Nanobody design against MIF4G domain-containing protein B-like

The starting design is a nanobody (VHH) that lies across a mostly helical face of MIF4G domain-containing protein B-like, from Clupeocephala. All structures and outcomes here are computed predictions, and none comes from an experiment.

Target sequence, possibly a single domain: MRLHSVQNCSELFEHLTVSFELSNVIVDQSLKDQIFSREAGRICYTIIQAEAKQTNGNVFRRNLLNRLQQKFKAREETRKRSTQEWVCLVSFICNIFDYLKVKNCLLF

Starting nanobody: QVQLVESGGGLVQAGGSLRLSCAASGFTSRIYIMAWYRQAPGKEREWVAAIILIVSETKYADSVKGRFTISRDNAKNTVYLQMNSLKPEDTAVYYCYVLSYGLYWGQGTQVTVSA

Co-folded model of the target and the binder:
Amino acid sequence: MRLHSVQNCSELFEHLTVSFELSNVIVDQSLKDQIFSREAGRICYTIIQAEAKQTNGNVFRRNLLNRLQQKFKAREETRKRSTQEWVCLVSFICNIFDYLKVKNCLLF
Amino acid sequence: QVQLVESGGGLVQAGGSLRLSCAASGFTSRIYIMAWYRQAPGKEREWVAAIILIVSETKYADSVKGRFTISRDNAKNTVYLQMNSLKPEDTAVYYCYVLSYGLYWGQGTQVTVSA
Repeated sequence: MRLHSVQNCSELFEHLTVSFELSNVIVDQSLKDQIFSREAGRICYTIIQAEAKQTNGNVFRRNLLNRLQQKFKAREETRKRSTQEWVCLVSFICNIFDYLKVKNCLLF
Repeated sequence: QVQLVESGGGLVQAGGSLRLSCAASGFTSRIYIMAWYRQAPGKEREWVAAIILIVSETKYADSVKGRFTISRDNAKNTVYLQMNSLKPEDTAVYYCYVLSYGLYWGQGTQVTVSA
């Protein structure tokens, strides 16, 4: 059943909560798993496009971008603390920007 | 405790079909993505197909579009990969993958496609 038939606040609230949770989980796992970090941009793009077809369709995108900005601002601390996490962060950001086509991002 | 059990691999002639299954059990957190990856000898593991459950979307790698179909049994936490028109280049170990609170990989099932 598609979400376009949602008729009550409880169902809407659960959908928004899941979108928020999913963006957090994807970011966290992308920083821990190099295989996932190289592919996560495709997954994020797919979710963003599917979300955009719905009436409340930008919760995932907004939280994802907010979390990426936070991680990017802390990138020097991350590089000093963990080379593996830093490599994952760079791979994730590069992959997601390739799919989102963000050409003027000062994040790099 | 979390388990992912793949089955359905085997030897098949080119042009043939196989159906892979992955039974997911023991998850206490919501499952967001169920997917298949594969790894051919001497290559890196590559994505094949995914179901993104929150938005009810399926996605496929270009190399398998039109030949493979990913699906899920809504009554069970089981994901399937229907593989049709198999080619020798599809030979690989196929891994089930689940994103929940954490990343979970299956043990893999071998698919071998002979000429």

Numbering runs sequentially along each chain, without an antibody scheme. The binder's CDR1 rests against the target's Val18, Glu21 and Leu22. CDR2 reaches from His15 across to Thr46, Ile47, Ala50 and Lys53, while CDR3 covers Val25, Gln29, Asp33 and Phe36. The framework also takes part: its Tyr37 and Trp105 meet the target's Ile35, its Trp47 lies against Arg42, and its Glu44 forms a salt bridge with Arg38. Each mutant carries replacements in the binder and is compared with the current lead, initially this design.

1. The E57Q, S100V mutant is predicted to perform worse than the current lead. In CDR2, Glu57 touches the target's Ala50 and pairs with its Lys53, a salt bridge that neutral glutamine cannot make. Ser100 in CDR3 only grazes the target's Val25. The mutant has no reliable placement, so the lost charge is only a possible cause.

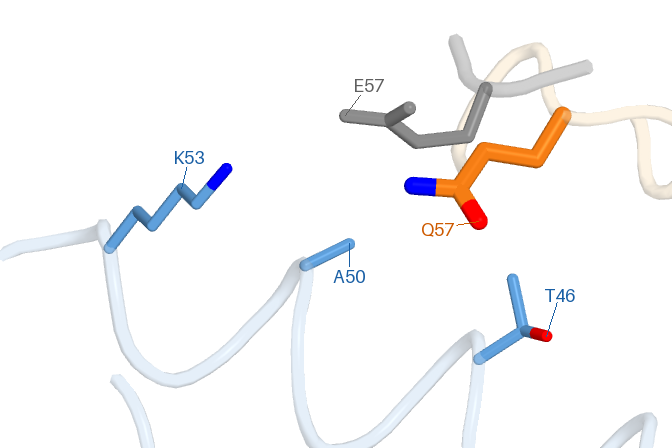
E57Q near the target's Thr46, Ala50 and Lys53, with the old side chain gray, the new one orange and target residues blue, as in all close-ups. Each close-up shows one of several predicted models, with close polar atoms joined by dashes; the description keeps to bonds found in a majority of the models.

2. With R30Y and I54W, the interface is predicted to bind worse. Arg30 in CDR1 leans on the target's Val18, and Ile54 in CDR2 sits among its His15, Val18, Ser19 and Leu22. Two aromatic rings may crowd this stretch of helix, though the mutant's position is too uncertain to tell.

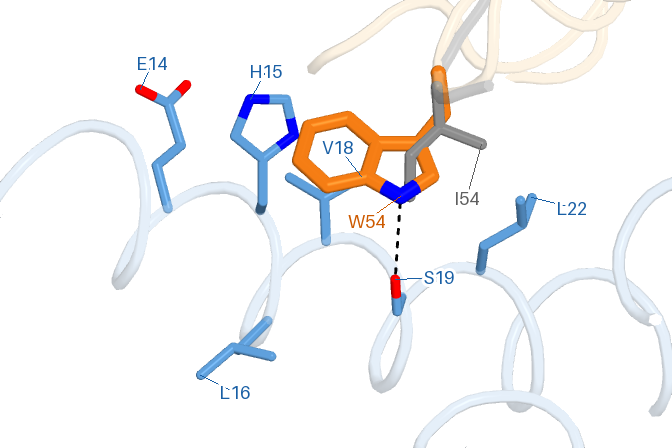
I54W beside the target's His15, Val18, Ser19 and Leu22.

3. Together, I52W and G102L make for a worse binder in the prediction. Ile52 in CDR2 fits against the target's Thr46 and Ile47, while Gly102 in CDR3 skims its Gln29. Both replacements add bulk, and losing glycine also restricts the loop. No dependable pose emerges to show which matters.

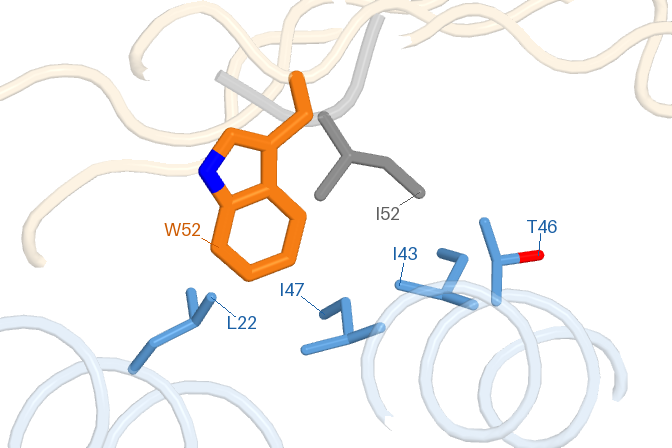
I52W, overlaid on the earlier design's pose, with the target's Leu22, Ile43, Thr46 and Ile47.

4. The mutant with R30Q and Y32L is expected to bind less avidly than the current lead. Tyr32 in CDR1 covers the target's Val18 and Leu22 and hydrogen-bonds to its Glu21. Leucine offers neither ring nor hydroxyl, and glutamine removes a positive charge near that acidic residue. Either could hurt, but the new contacts cannot be placed with confidence.

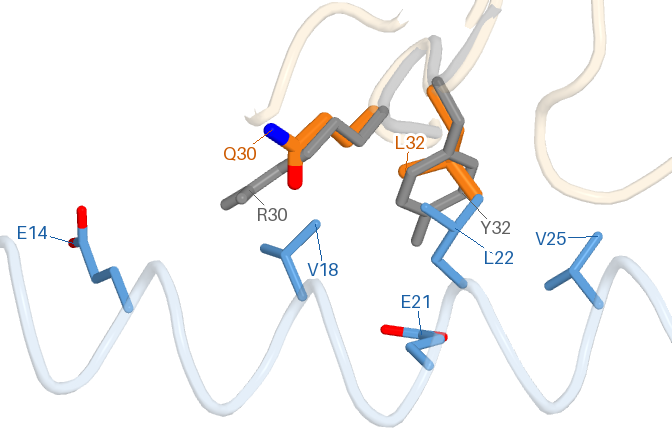
Y32L and R30Q near the target's Val18, Glu21 and Leu22.

5. By the model's reckoning, the R30W, S100Y, L103K mutant is a weaker binder than the current lead. Leu103 in CDR3 rests on the target's Gln29, Asp33 and Phe36. Lysine could in principle pair with that aspartate, but it arrives with two large rings elsewhere, and the complex finds no convincing arrangement.

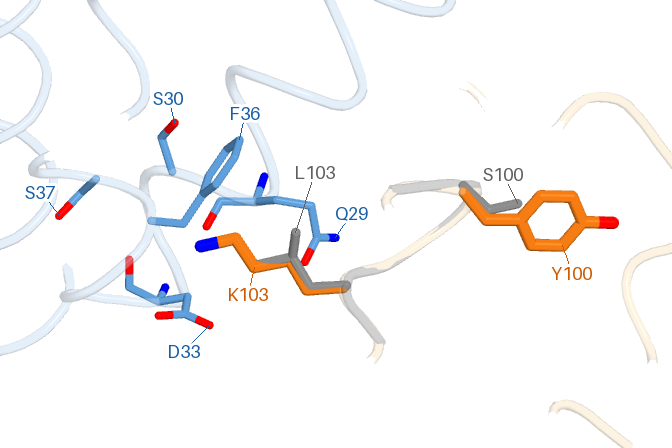
L103K and S100Y, overlaid on the earlier design's pose, near the target's Gln29, Asp33 and Phe36.

6. In a word, the prediction for I52R, G102D and L103Y is worse. Arginine brings charge to the largely nonpolar site by the target's Ile47, while aspartate adds an acid to a loop facing its Asp33. Tyrosine enlarges the neighbouring side chain. These mismatches are inferred from the lead, since the mutant's own pose is unresolved.

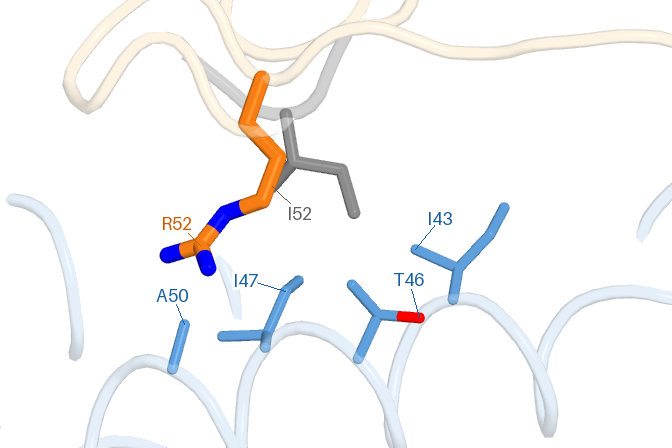
I52R, overlaid on the earlier design's pose, with the target's Ile43, Thr46, Ile47 and Ala50.

7. The Y32F, K59A mutant is predicted to perform far better, and becomes the current lead. Phe32 gives up the hydrogen bond to the target's Glu21, keeps Val18 and Leu22, and adds Val25. In CDR2, Lys59 lies against the target's Thr46, whereas Ala59 meets its Arg42. Removing a positive charge near that arginine may help, as may the ring's new contact, but their contributions cannot be separated.

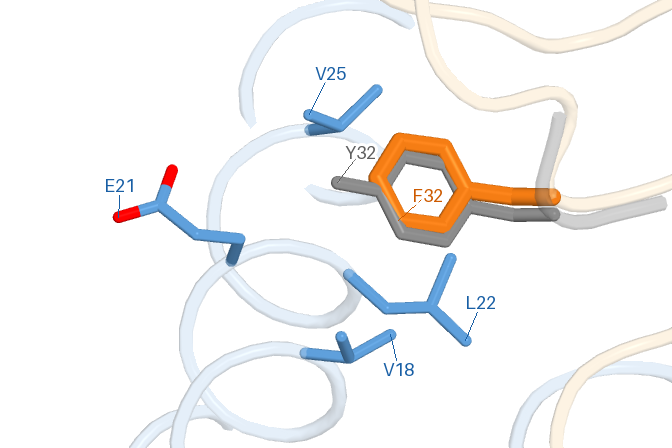
Y32F against the target's Val18, Glu21, Leu22 and Val25.

8. With I33V and S56G, the interface is predicted to bind about as well as before, so neither is kept. At position 33 in CDR1, the shorter valine still reaches the target's Ile43. Position 56 in CDR2 makes no lasting contact as either serine or glycine.

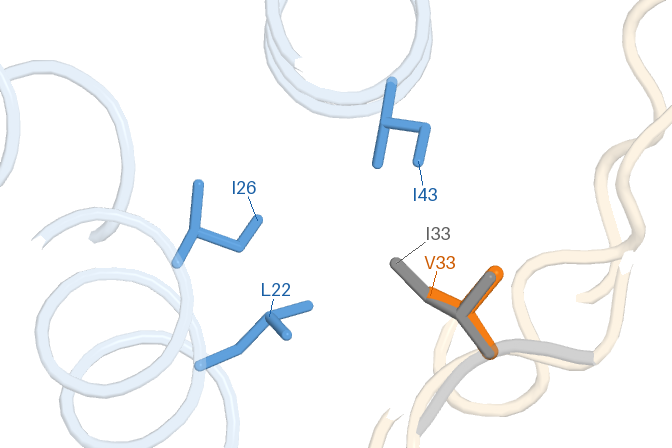
I33V near the target's Leu22, Ile26 and Ile43.

9. Combining I52W with L99K makes for a far worse predicted binder. Ile52 now nestles among the target's Ile43, Thr46 and Ile47, and Leu99 in CDR3 lies on its Val25 and Gln29. Tryptophan may overfill the first site, and lysine brings charge to a partly hydrophobic one. As with the earlier I52W mutant, no trustworthy pose is found.

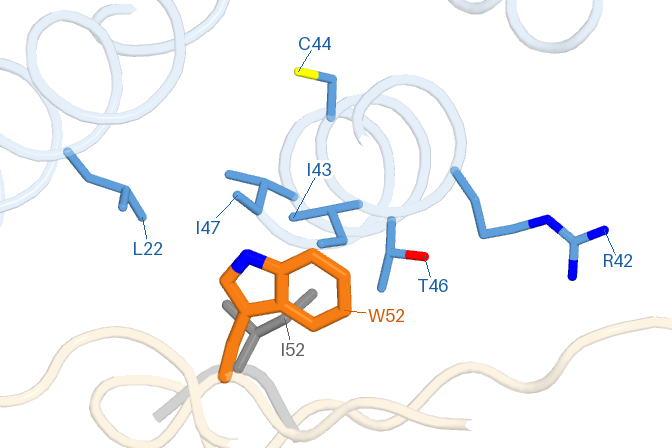
I52W, overlaid on the earlier design's pose, among the target's Leu22, Ile43, Thr46 and Ile47.

10. The mutant with I54G and L103A is expected to bind more avidly, and becomes the current lead. Gly54 only brushes the target's His15 and Val18, giving up isoleucine's hold on Val18, Ser19 and Leu22. Ala103 keeps the target's Gln29 but releases Asp33 and Phe36. Elsewhere, the binder's Ile33 gains Ile26 and its Val55 gains Ile47, while its Phe32 leaves Val18. Trimming these side chains may let the hydrophobic centre seat more closely.

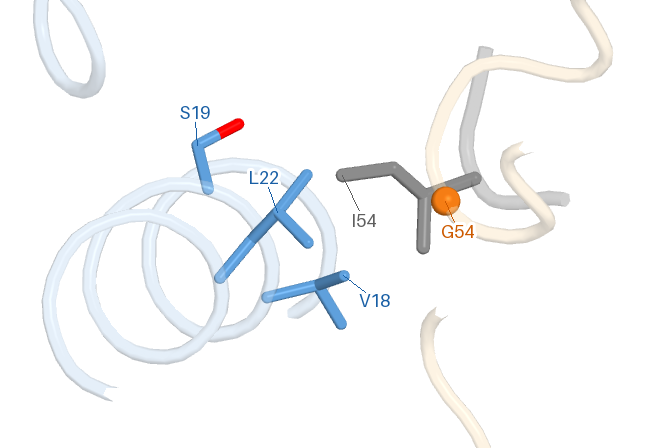
I54G beside the target's Val18, Ser19 and Leu22.

11. The model rates the F32K, I52V, S100V mutant a far weaker binder than the current lead. Lys32 keeps only the target's Val25, losing the ring's contacts with Glu21 and Leu22. Val52 retains Leu22 and Ile47 but loses Ile43 and Thr46, and position 100 still just grazes Val25. The binder's Arg30 and Val55 also slip off Val18 and Ile47, respectively. Thinner hydrophobic packing is the likely cost.

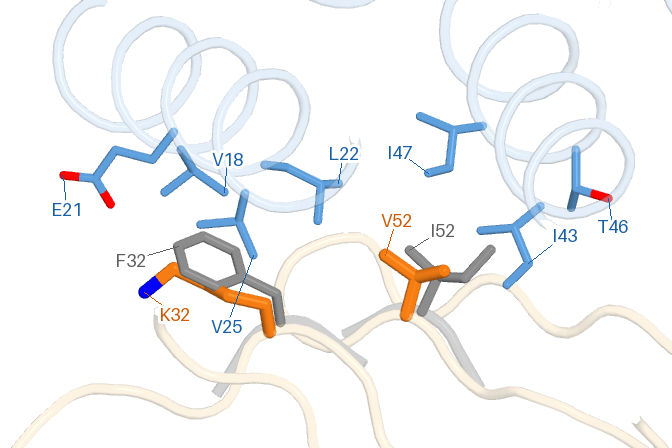
I52V and F32K with the target's Glu21, Leu22, Val25, Ile43, Thr46 and Ile47.

12. For F32Y, I33V and S56G, the predicted verdict is far worse. Tyr32 keeps the ring's contacts and restores the hydrogen bond to the target's Glu21, while position 56 stays clear. Ile33, however, now spans the target's Leu22, Ile26 and Ile43, and valine manages only a faint touch on Leu22. The shortening tolerated in mutant 8 may be costly now that this residue does more.

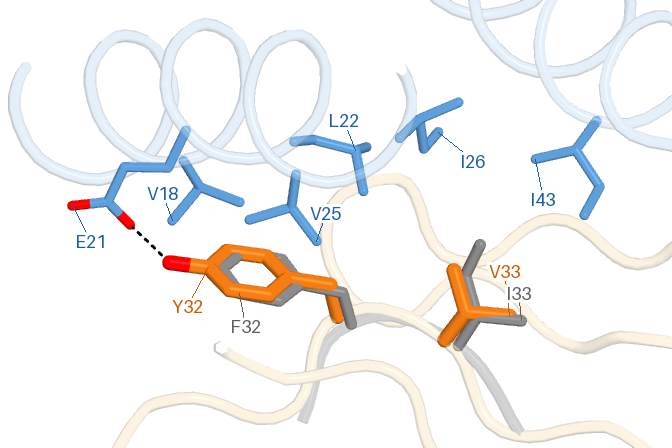
F32Y and I33V near the target's Glu21, Leu22, Val25, Ile26 and Ile43.

13. The R30K, Y97W, S100Y mutant is predicted to perform worse than the current lead. Arg30 forms a salt bridge with the target's Glu14 and leans on its Val18, whereas Lys30 loses the bridge and hardly reaches the valine. In CDR3, Trp97 meets the target's Phe36 as tyrosine does, and Tyr100 only skims Val25. The larger rings thus add no evident partner to offset the lost bridge.

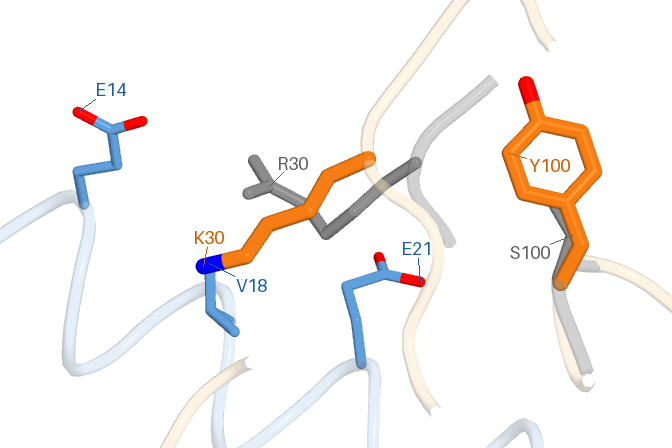
R30K and S100Y, with the target's Glu14, Val18 and Glu21.

14. With R30K, F32Y and T58P, the interface is predicted to bind better, and this mutant becomes the current lead. Lys30 trades the target's Glu14 and Val18 for a salt bridge to Glu21, which also accepts a hydrogen bond from Tyr32. Pro58 drops threonine's slight contact with the target's Thr46 and may stiffen CDR2. The binder's Trp47 gains a backbone hydrogen bond to Glu39, and its Leu53 reaches Val18, though its Glu57 leaves Ala50. Like charges separate at binder Lys65 and target Arg42 but approach at binder Glu46 and target Glu39. R30K and F32Y each appear in a poorer mutant, so the gain may depend on the combination or on proline.

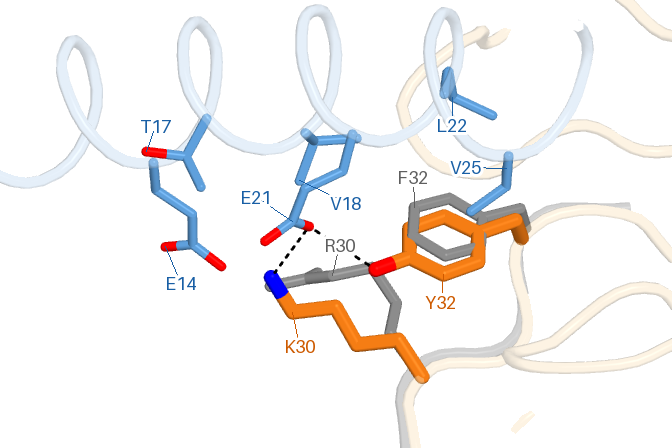
F32Y and R30K around the target's Glu14, Val18, Glu21, Leu22 and Val25.

15. Pairing I52V with A103R makes for a far worse binder in the model. Val52 again loses the target's Ile43 and Thr46. Arg103 adds a hydrogen bond to its Gln29, contact with Lys32 and a salt bridge to Asp33. Meanwhile, the framework's Tyr37 and Arg45 let go of Ile35, and Arg45 loses a backbone hydrogen bond to Arg38. The new polar contacts apparently cannot make up for these losses.

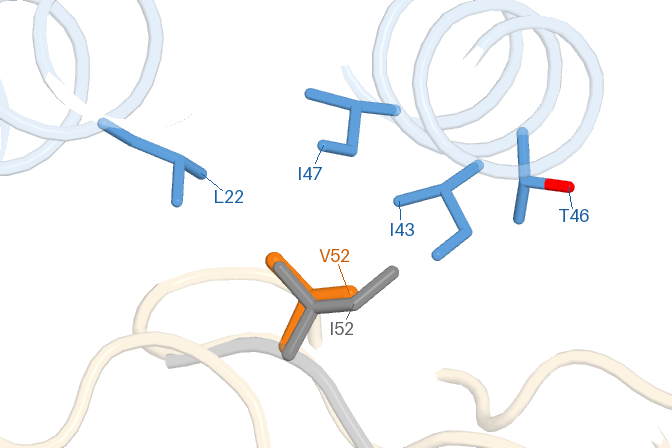
I52V among the target's Leu22, Ile43, Thr46 and Ile47.

16. The mutant with I33V and Y97N is expected to bind far less avidly than the current lead. Val33 loses the target's Ile26 and scarcely reaches Ile43, while Asn97 retains little of tyrosine's contact with Phe36. The binder's Tyr37 shifts from Ile35 to Glu39, and its Arg45 loses the bond to Arg38. Its Leu99 picks up Ile26 and its Val55 gains Ala50, but the smaller side chains probably leave the centre underfilled.

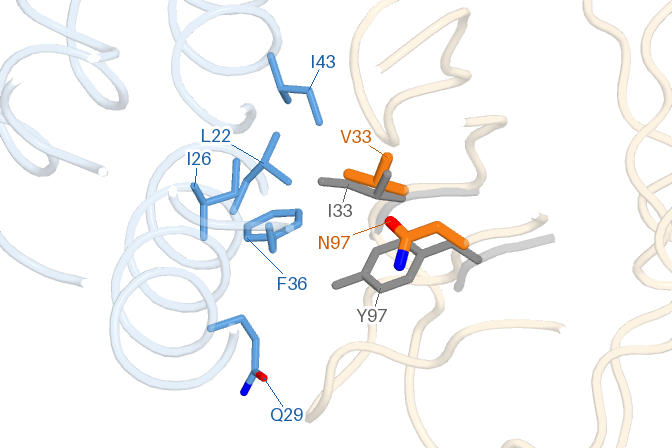
I33V and Y97N near the target's Leu22, Ile26, Phe36 and Ile43.

17. According to the model, the I52L, Y97W mutant is a far weaker binder than the current lead. Leu52 holds the target's Ile43 and Ile47 but misses Leu22 and Thr46, while Trp97 still meets Phe36. The binder's Arg45 leaves Ile35, and its Lys65 returns near Arg42, although its Glu46 moves away from Glu39. Leucine is the same size as isoleucine, so the branching pattern may matter at position 52.

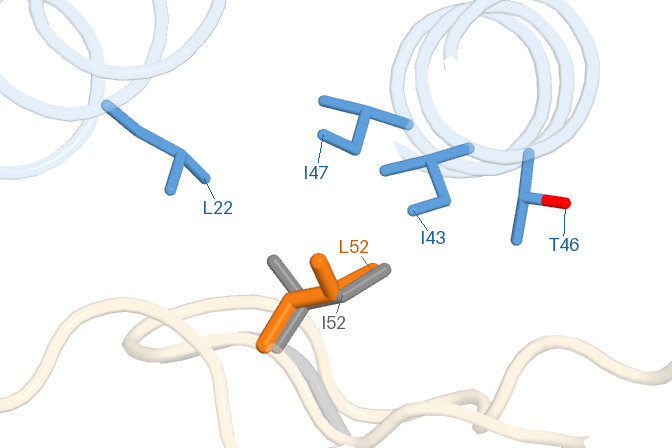
I52L among the target's Leu22, Ile43, Thr46 and Ile47.

18. Summed up briefly, K30F with L99F is predicted to be far worse. Phenylalanine cannot reproduce Lys30's salt bridge to the target's Glu21, and may be too bulky where Leu99 meets its Val25 and Gln29. The mutant cannot be placed reliably, so both explanations remain tentative.

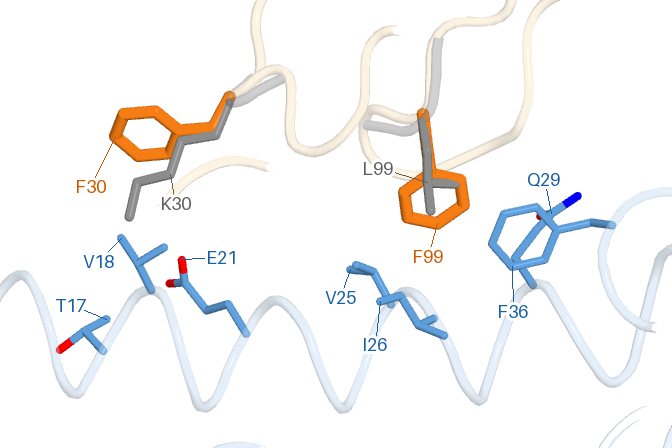
L99F and K30F, overlaid on the earlier design's pose, near the target's Glu21, Val25 and Gln29.

The best design overall is mutant 14, which has a confidently modelled interface and is predicted to bind far better than the start. It carries R30K, I54G, T58P, K59A and L103A, with position 32 back to tyrosine.

Final nanobody: QVQLVESGGGLVQAGGSLRLSCAASGFTSKIYIMAWYRQAPGKEREWVAAIILGVSEPAYADSVKGRFTISRDNAKNTVYLQMNSLKPEDTAVYYCYVLSYGAYWGQGTQVTVSA

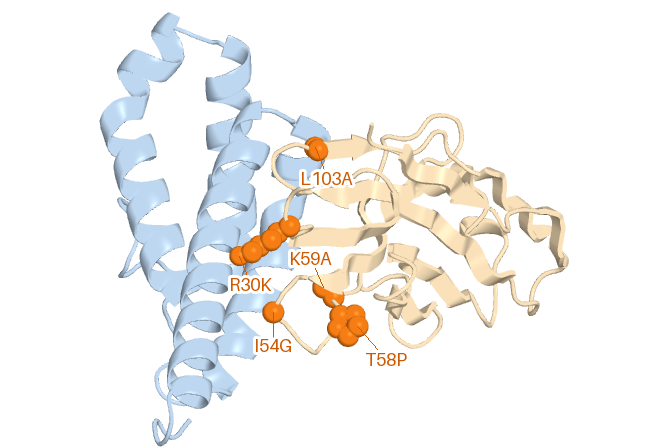
The final complex, with the target pale blue, the binder pale orange and side chains that differ from the start as orange spheres.

The predictions favor a closely fitted hydrophobic centre, though no replacement is tested alone. They favor isoleucine at binder positions 33 and 52, together covering the target's Leu22, Ile26, Ile43, Thr46 and Ile47, with Tyr97 on Phe36 and Leu99 on Val25. Position 32 suits an aromatic ring over Leu22 and Val25, and in the best design Tyr32 and Lys30 share the target's Glu21. Small side chains are favored at 54, 59 and 103. The framework's contacts with the target's Ile35, Arg38, Glu39 and Arg42 appear worth preserving.

The predictions argue against changing the size, shape or charge of Ile52, shortening Ile33 once it is fully engaged, placing aromatic rings at 30 or 100, and gaining polar contacts at the rim at the expense of central packing.